Nanobody substitutions against a tetratricopeptide repeat protein

The target is a tetratricopeptide repeat protein from Aeromonas, and the sequence shown may be one domain of it.

Target sequence: MSARLEFEIIENEGRFVFPAAAEQPYRSLLDSLVSESSTDNEFVWSLQALHREEPQNLGVIASLAAHYASDEPETALEYAEKGLALAAALIPTDFTGTMDWREESNHTYFALLHSAIVANMFMGDNDEAWRLINHSLTLNPRDHLSVRLFRDQLPAYVAH

Starting nanobody sequence: QVQLVESGGGLVQPGGSLRLSCAASGISLFTNRIGWYRQAPGKQRELVARSKAFRPPEYADSVKGRFTISRDNDKSTVYLQMNSLKPEDTAVYYCNIDFRIFRGGEREDSWGQGTQVTVSS

The predicted pose of the binder on its target:
Amino acid sequence: MSARLEFEIIENEGRFVFPAAAEQPYRSLLDSLVSESSTDNEFVWSLQALHREEPQNLGVIASLAAHYASDEPETALEYAEKGLALAAALIPTDFTGTMDWREESNHTYFALLHSAIVANMFMGDNDEAWRLINHSLTLNPRDHLSVRLFRDQLPAYVAH
Amino acid sequence: QVQLVESGGGLVQPGGSLRLSCAASGISLFTNRIGWYRQAPGKQRELVARSKAFRPPEYADSVKGRFTISRDNDKSTVYLQMNSLKPEDTAVYYCNIDFRIFRGGEREDSWGQGTQVTVSS
Repeated sequence: MSARLEFEIIENEGRFVFPAAAEQPYRSLLDSLVSESSTDNEFVWSLQALHREEPQNLGVIASLAAHYASDEPETALEYAEKGLALAAALIPTDFTGTMDWREESNHTYFALLHSAIVANMFMGDNDEAWRLINHSLTLNPRDHLSVRLFRDQLPAYVAH
Repeated sequence: QVQLVESGGGLVQPGGSLRLSCAASGISLFTNRIGWYRQAPGKQRELVARSKAFRPPEYADSVKGRFTISRDNDKSTVYLQMNSLKPEDTAVYYCNIDFRIFRGGEREDSWGQGTQVTVSS
């Protein structure tokens, strides 16, 4: 069993493989919130503390990016870009396949893309939002997060 | 354009169940806070349940253990499963996205038209 996050390709389908030990503190945080009444601020502070301890934990990064996406889009984009860069280091540059949503390990990557799309739209960076939408649709043609709907809220993409 | 359409309300006996649906056309739900509110005649609208990404749902104390919120991001739909219904659950139920602004505007709530739930013996 790998002790590290990996990306594997089987029949042109890509997926992340998470070692269970790397996700345990994040899962424990989520479980504690179900058993206790915690404010959004307390949850975010706990995520930020865990991020400092495990800066490469993609689940924690994705949670932070999603939290900030509408209210503090610059902050969200910083987290989303960090998470996407870490994930991209694992995806072969010649990968042209899809990433099946039924692989729960892929949810984090698509969540990061979704948060980056929303953040770029709030910041008015519409060309980058288009690029990220198209990237998400290429990897997930069924579009489980419905990112194609954002196209109705953007000016038409004009390539130069 | 965002539109919210509630459905699934009706008349039910105490102890019964209903499942409400909220179809949210024109928006991806994933990073939005979306939920259910209710308003009985002569009362203020109150939060019933709220769904957020990467967090447990939030419930009003009066419905904990009886109601379950869920979402289907693929269909842009939010559900409220209501079990063990009581007469005090009688209200118009609304779904809401509690912020909405892209293009440099301020946050703005979006609300549906509501669906009537009546619990009567």

Every structure and every binding effect described here is computed by a model, not measured at the bench. Residues are numbered sequentially along each chain as shown.

1. Would R107Y, in the third binding loop (CDR3) of the starting design, be a gain or a loss for binding to the target? A loss, by prediction. In the starting design, the binder's Arg107 forms a salt bridge with Asp71, an acidic residue on one of the target's helices. With Tyr107 the model finds no dependable placement for the side chain, and the salt bridge is gone. The likely reason is charge: tyrosine is neutral and cannot replace arginine's attraction to an aspartate. Arg107 stays, and the starting design remains the incumbent.

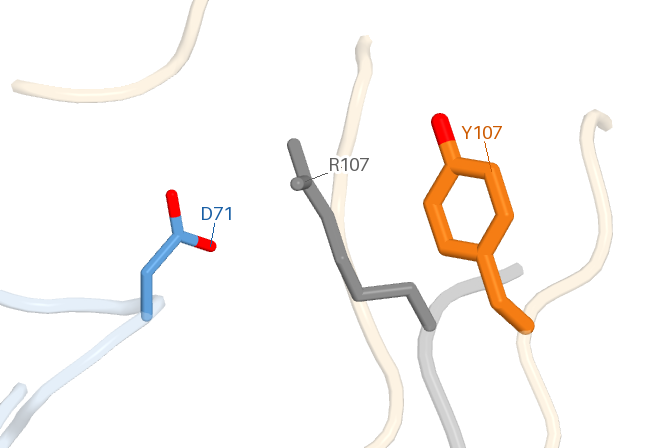
Close-up of R107Y laid onto the earlier design's pose, with the old side chain in gray, the new one in orange and the target's Asp71 in blue. Here and below, any dashes link polar atoms that lie close in one sampled model; the text follows the consensus of the predictions, so the two can differ.

2. Does the F54G variant, changed in the second binding loop (CDR2), bind the target less well than the incumbent? No, it is predicted to bind far better. The binder's Phe54 lies against the target's Ala62, Ser63, Ala66 and Ala111, while Gly54 makes only light contact with Phe43, Ser63 and Ala66. Contacts shift elsewhere in the binder too. Pro56 now rests on Phe43, Asp74 forms a salt bridge with Arg142, and the side chain of Arg100 hydrogen-bonds to the backbone of Ser70. In exchange, Ser28 no longer lies against His114, Thr31 leaves Ala66, and the hydrogen bond from Asn73's backbone to Ser146 disappears. Perhaps removing a bulky ring lets the neighboring residues settle closer, though the contacts alone cannot prove it. F54G is carried forward, and the design containing it becomes the incumbent.

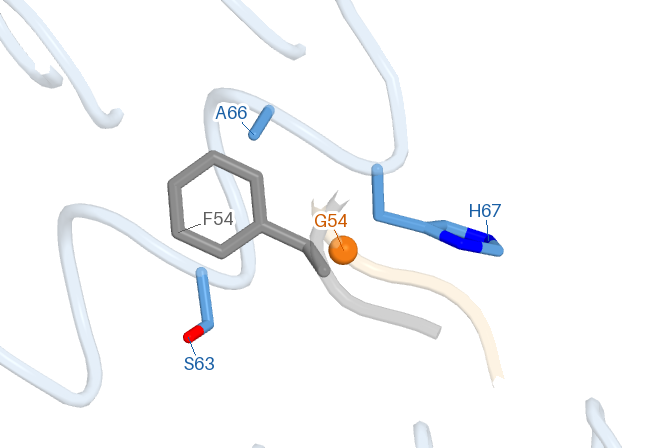
Close-up of F54G, with the old binder laid onto the new pose and the target's Ser63, Ala66 and His67 drawn.

3. If you have time, could you check for me whether R107Y gives the target a stronger partner than the incumbent, now that Gly54 is in place? No, a far weaker one, according to the model. Arg107 again starts from a salt bridge with the target's Asp71, and Tyr107 again has no dependable placement. Loss of the positive charge remains the simplest inference, and the predicted penalty is larger here than it is in the starting design. Arg107 is kept.

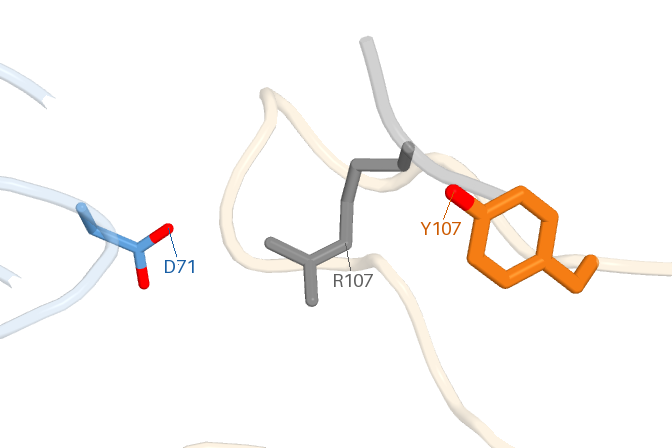
Close-up of R107Y laid onto the earlier design's pose, with the target's Asp71 drawn.

4. Does P57T, also in CDR2, strengthen the binding of the binder to the target? No, the predicted binding gets much weaker. Neither Pro57 nor Thr57 holds a steady contact with the target, so the visible changes are all at other positions. The backbone of Asn73 regains its hydrogen bond to Ser146, while Asp74 loses its salt bridge with Arg142 and Arg100 no longer rests on Ser70. These shifts do not clearly account for so large a drop, and the cause is best left open. Pro57 stays.

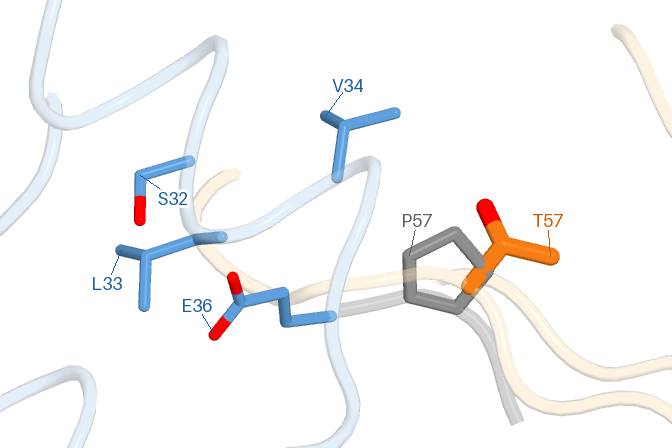
Close-up of P57T, with the target's Ser32, Leu33, Val34 and Glu36 drawn.

5. In which direction does R55Y, two positions earlier in CDR2, push binding? Sharply downward, in the model's estimate. In the incumbent, Arg55 only lightly meets the target's Asp40 and Phe43. Tyr55 appears to do more: it lies against Asp40, Phe43 and His67 and hydrogen-bonds to His67. The count of contacts therefore points the wrong way. One possible inference is that a positive charge near the acidic Asp40 is worth more than the neutral ring's extra touches, but the contacts do not settle the matter. Arg55 is retained.

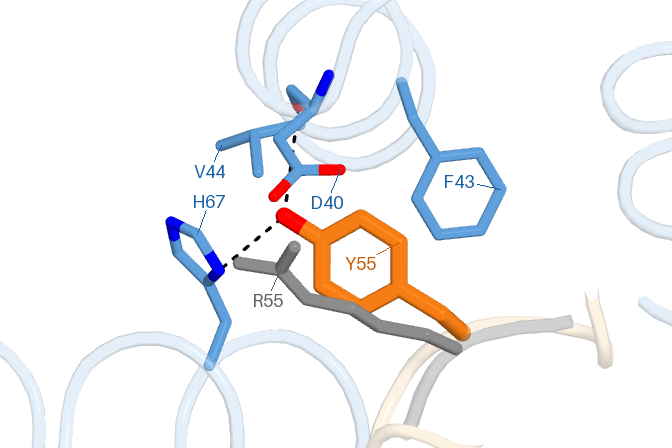
Close-up of R55Y, with the old binder laid onto the new pose and the target's Asp40, Phe43, Val44 and His67 drawn.

6. Would F102V, in CDR3, be a gain or a loss for binding to the target? A large loss, by prediction. The binder's Phe102 sits among Val118, Met121, Phe122, Phe150 and Gln153, a mostly nonpolar patch on the target's helices. Val102 keeps only a light touch on Gln153. The salt bridge between the binder's Asp74 and the target's Arg142 is lost as well. Valine is nonpolar too, so the probable shortfall is size: it is too small to cover the patch as phenylalanine does. Phe102 stays.

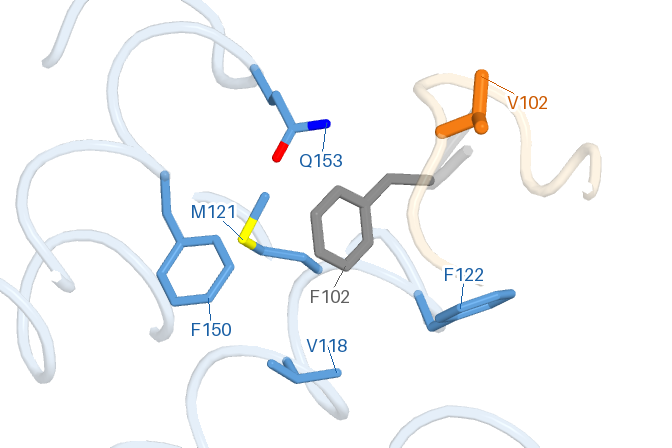
Close-up of F102V, with the target's Val118, Met121, Phe122, Phe150 and Gln153 drawn.

7. Does the P56N variant, changed in CDR2, bind the target less well than the incumbent? Yes, far less well, the model predicts. Pro56 rests against the target's Leu33 and Phe43, both nonpolar, whereas Asn56 is given no dependable position. A reasonable inference is that asparagine's polar side chain gains little from such greasy neighbors. Pro56 is kept for now.

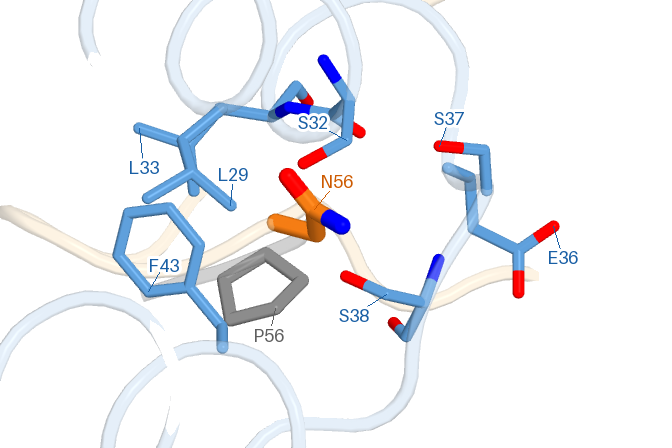
Close-up of P56N laid onto the earlier design's pose, with the target's Leu29, Ser32, Leu33, Glu36, Ser37, Ser38 and Phe43 drawn.

8. If you have time, could you check for me whether T31D, in the first binding loop (CDR1), gives the target a stronger partner than the incumbent? No, the model expects a far weaker one. Thr31 lies against the target's Ala69 and His114, and Asp31 keeps only the contact with His114. The substitution puts a negative charge where a small neutral side chain has been, and that charge probably sits poorly beside nonpolar Ala69. Thr31 remains.

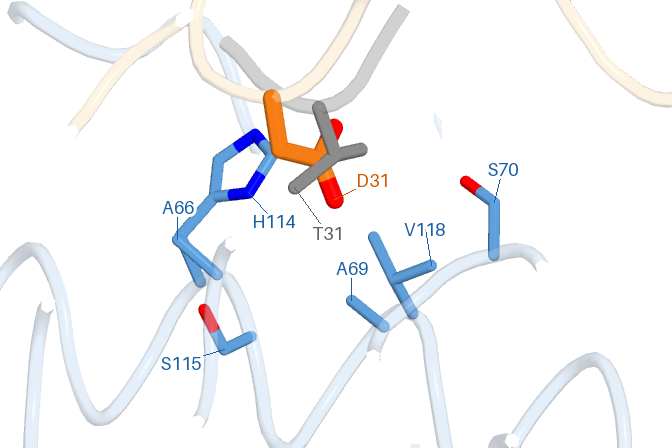
Close-up of T31D, with the target's Ala66, Ala69, Ser70, His114, Ser115 and Val118 drawn.

9. Does F30W, the neighboring position in CDR1, strengthen the binding of the binder to the target? No, binding is predicted to get much weaker. Phe30 rests against the target's Ala111, His114 and Leu145. Trp30 is also aromatic, yet the model cannot place it with confidence. Since both side chains are large and aromatic, the extra bulk of tryptophan is the likeliest problem, although an uncertain placement makes this a tentative reading. Phe30 is kept.

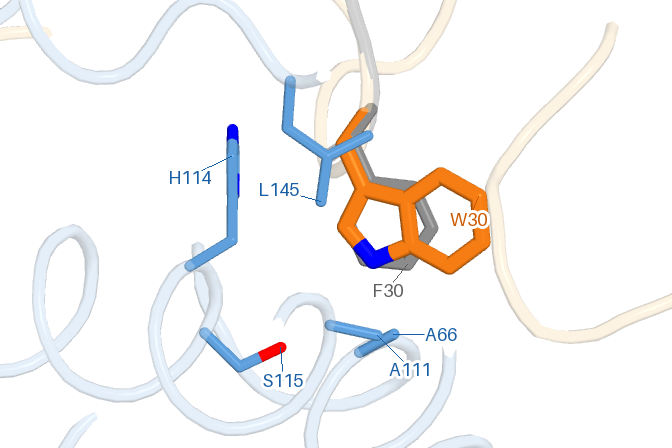
Close-up of F30W, with the target's Ala66, Ala111, His114, Ser115 and Leu145 drawn.

10. In which direction does F102Y push binding? Downward, by prediction. Tyr102 still lies against the target's Met121 and Gln153, but it loses Val118, Phe122 and Phe150. Tyrosine differs from phenylalanine by a single polar hydroxyl group, which plausibly fits less comfortably in this mostly nonpolar patch. The predicted drop is plain, but not as large as the one for valine at the same position. Phe102 stays in the incumbent.

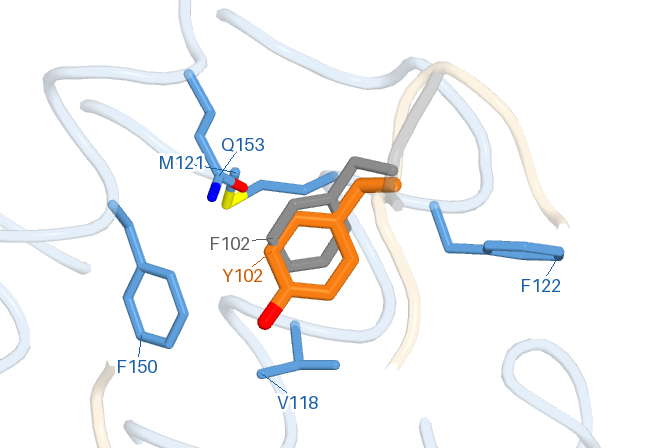
Close-up of F102Y, with the target's Val118, Met121, Phe122, Phe150 and Gln153 drawn.

11. Would F102S be a gain or a loss for binding to the target? A large loss, the model predicts. Ser102 grazes Phe122 and nothing more. The binder's Arg103 moves against Phe122, but Arg100 gives up both its contact with Ser70 and its side-chain hydrogen bond to that residue's backbone. Serine is small and polar, so it probably cannot cover the nonpolar surface that phenylalanine covers. Phe102 is retained once more.

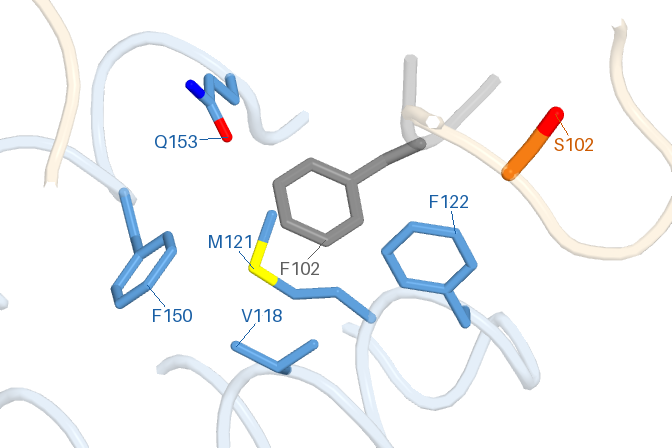
Close-up of F102S, with the target's Val118, Met121, Phe122, Phe150 and Gln153 drawn.

12. Does the P56L variant bind the target less well than the incumbent? No, it is predicted to bind better. Pro56 touches Leu33 and Phe43. Leu56 instead lies against Val34, Ser37, Thr39, Asp40 and Phe43, and its backbone hydrogen-bonds to Asp40. Nearby, the side chain of Arg55 gains a hydrogen bond to the backbone of His67. Asp74 loses its salt bridge with Arg142, and Arg100 no longer rests on Ser70; P57T shows the same two losses, so they do not decide the outcome by themselves. Leucine's larger, flexible, nonpolar side chain probably covers more of this surface. P56L is carried forward alongside F54G, and this design is the new incumbent.

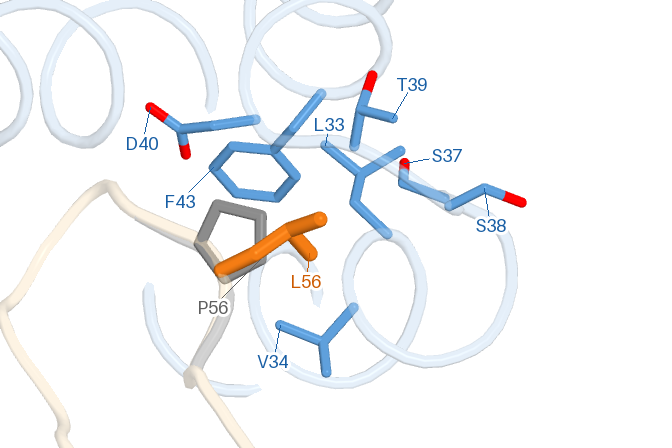
Close-up of P56L, with the target's Leu33, Val34, Ser37, Ser38, Thr39, Asp40 and Phe43 drawn.

13. If you have time, could you check for me whether S28A, in CDR1, gives the target a stronger partner than the incumbent? No, a far weaker one is expected. The side chain of Ser28 hydrogen-bonds to His114 and to the backbone of Leu145, and the residue also lies against Ser146 and Phe150. Ala28 keeps only the contact with Ser146. Alanine is close to serine in size but has no hydroxyl group, so the lost hydrogen bonds are the natural suspect. Ser28 stays.

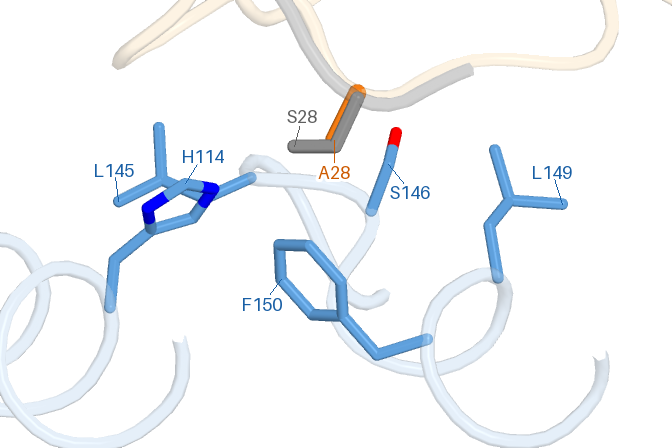
Close-up of S28A, with the target's His114, Leu145, Ser146, Leu149 and Phe150 drawn.

14. Does R107Y strengthen the binding of the binder to the target when both Gly54 and Leu56 are present? No, the predicted binding gets much weaker. The salt bridge from Arg107 to the target's Asp71 is present in this incumbent too, and Tyr107 once more has no dependable placement. The inference from charge still holds: a neutral side chain cannot form that salt bridge. Arg107 is kept.

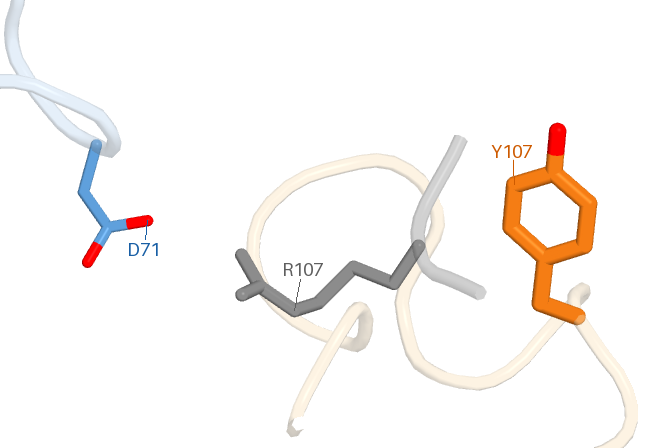
Close-up of R107Y laid onto the earlier design's pose, with the target's Asp71 drawn.

15. In which direction does T31S push binding? Nowhere, by prediction; it stays about where it is. Thr31 lies against the target's Ala69 and His114, and its backbone hydrogen-bonds to Ser70. Ser31 has only light contact with Ser70, His114 and Val118. The weaker contacts would suggest some loss, and the model predicts none worth noting. Serine is, like threonine, small and uncharged, which may be what matters most here. With no predicted gain, Thr31 is kept and the incumbent is unchanged.

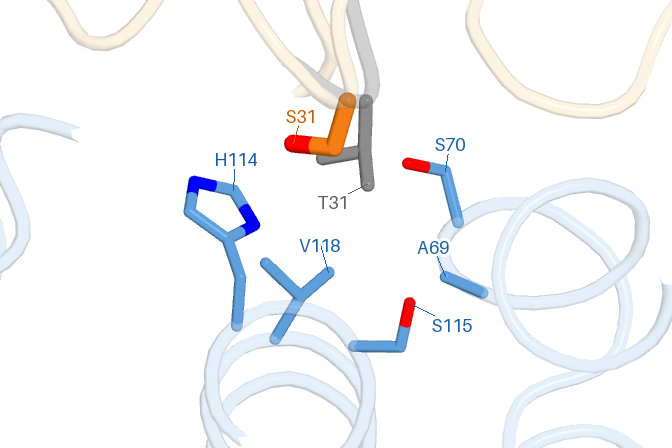
Close-up of T31S, with the target's Ala69, Ser70, His114, Ser115 and Val118 drawn.

The best design overall is therefore the starting nanobody with F54G + P56L. It is predicted to bind far better than the starting design, and the model is moderately confident in its interface.

Final nanobody sequence: QVQLVESGGGLVQPGGSLRLSCAASGISLFTNRIGWYRQAPGKQRELVARSKAGRLPEYADSVKGRFTISRDNDKSTVYLQMNSLKPEDTAVYYCNIDFRIFRGGEREDSWGQGTQVTVSS

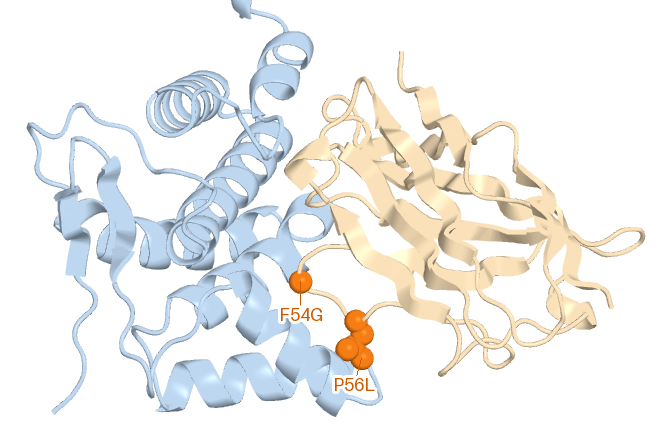
The whole final complex, with the target in pale blue, the binder in pale orange and the side chains that differ from the start shown as orange spheres.

What does this target want from a binder? The predictions favor three kinds of match. The first is positive charge facing the target's acidic residues. Arg107 pairs with Asp71, and replacing it with tyrosine is predicted to hurt in all three backgrounds tried. Arg55 also seems worth keeping near Asp40, although its tyrosine variant gains contacts and the reason for its loss is less certain.

The second is nonpolar surface of the right size. Position 102 favors phenylalanine against the patch formed by Val118, Met121, Phe122 and Phe150; valine, serine and tyrosine all fare worse, tyrosine less severely than the other two. Position 56 favors leucine over proline, and proline over asparagine, so a polar side chain there is best avoided. Position 30 favors phenylalanine over the bulkier tryptophan.

The third is small side chains where the binder runs close to the target. Position 28 favors serine, whose hydrogen bonds alanine cannot make. Position 31 accepts threonine or serine about equally, but not a negatively charged aspartate. Position 54 strongly favors glycine over phenylalanine, perhaps because neighboring residues can then settle better. Position 57 favors proline over threonine, for reasons the contacts do not reveal.

One caution applies throughout: more contacts do not always mean a better prediction. R55Y gains contacts and falls, F54G gives up a large side chain and rises, and T31S loosens its contacts and holds level. It pays to ask what charge, size and polarity each spot on the target favors before counting what touches it.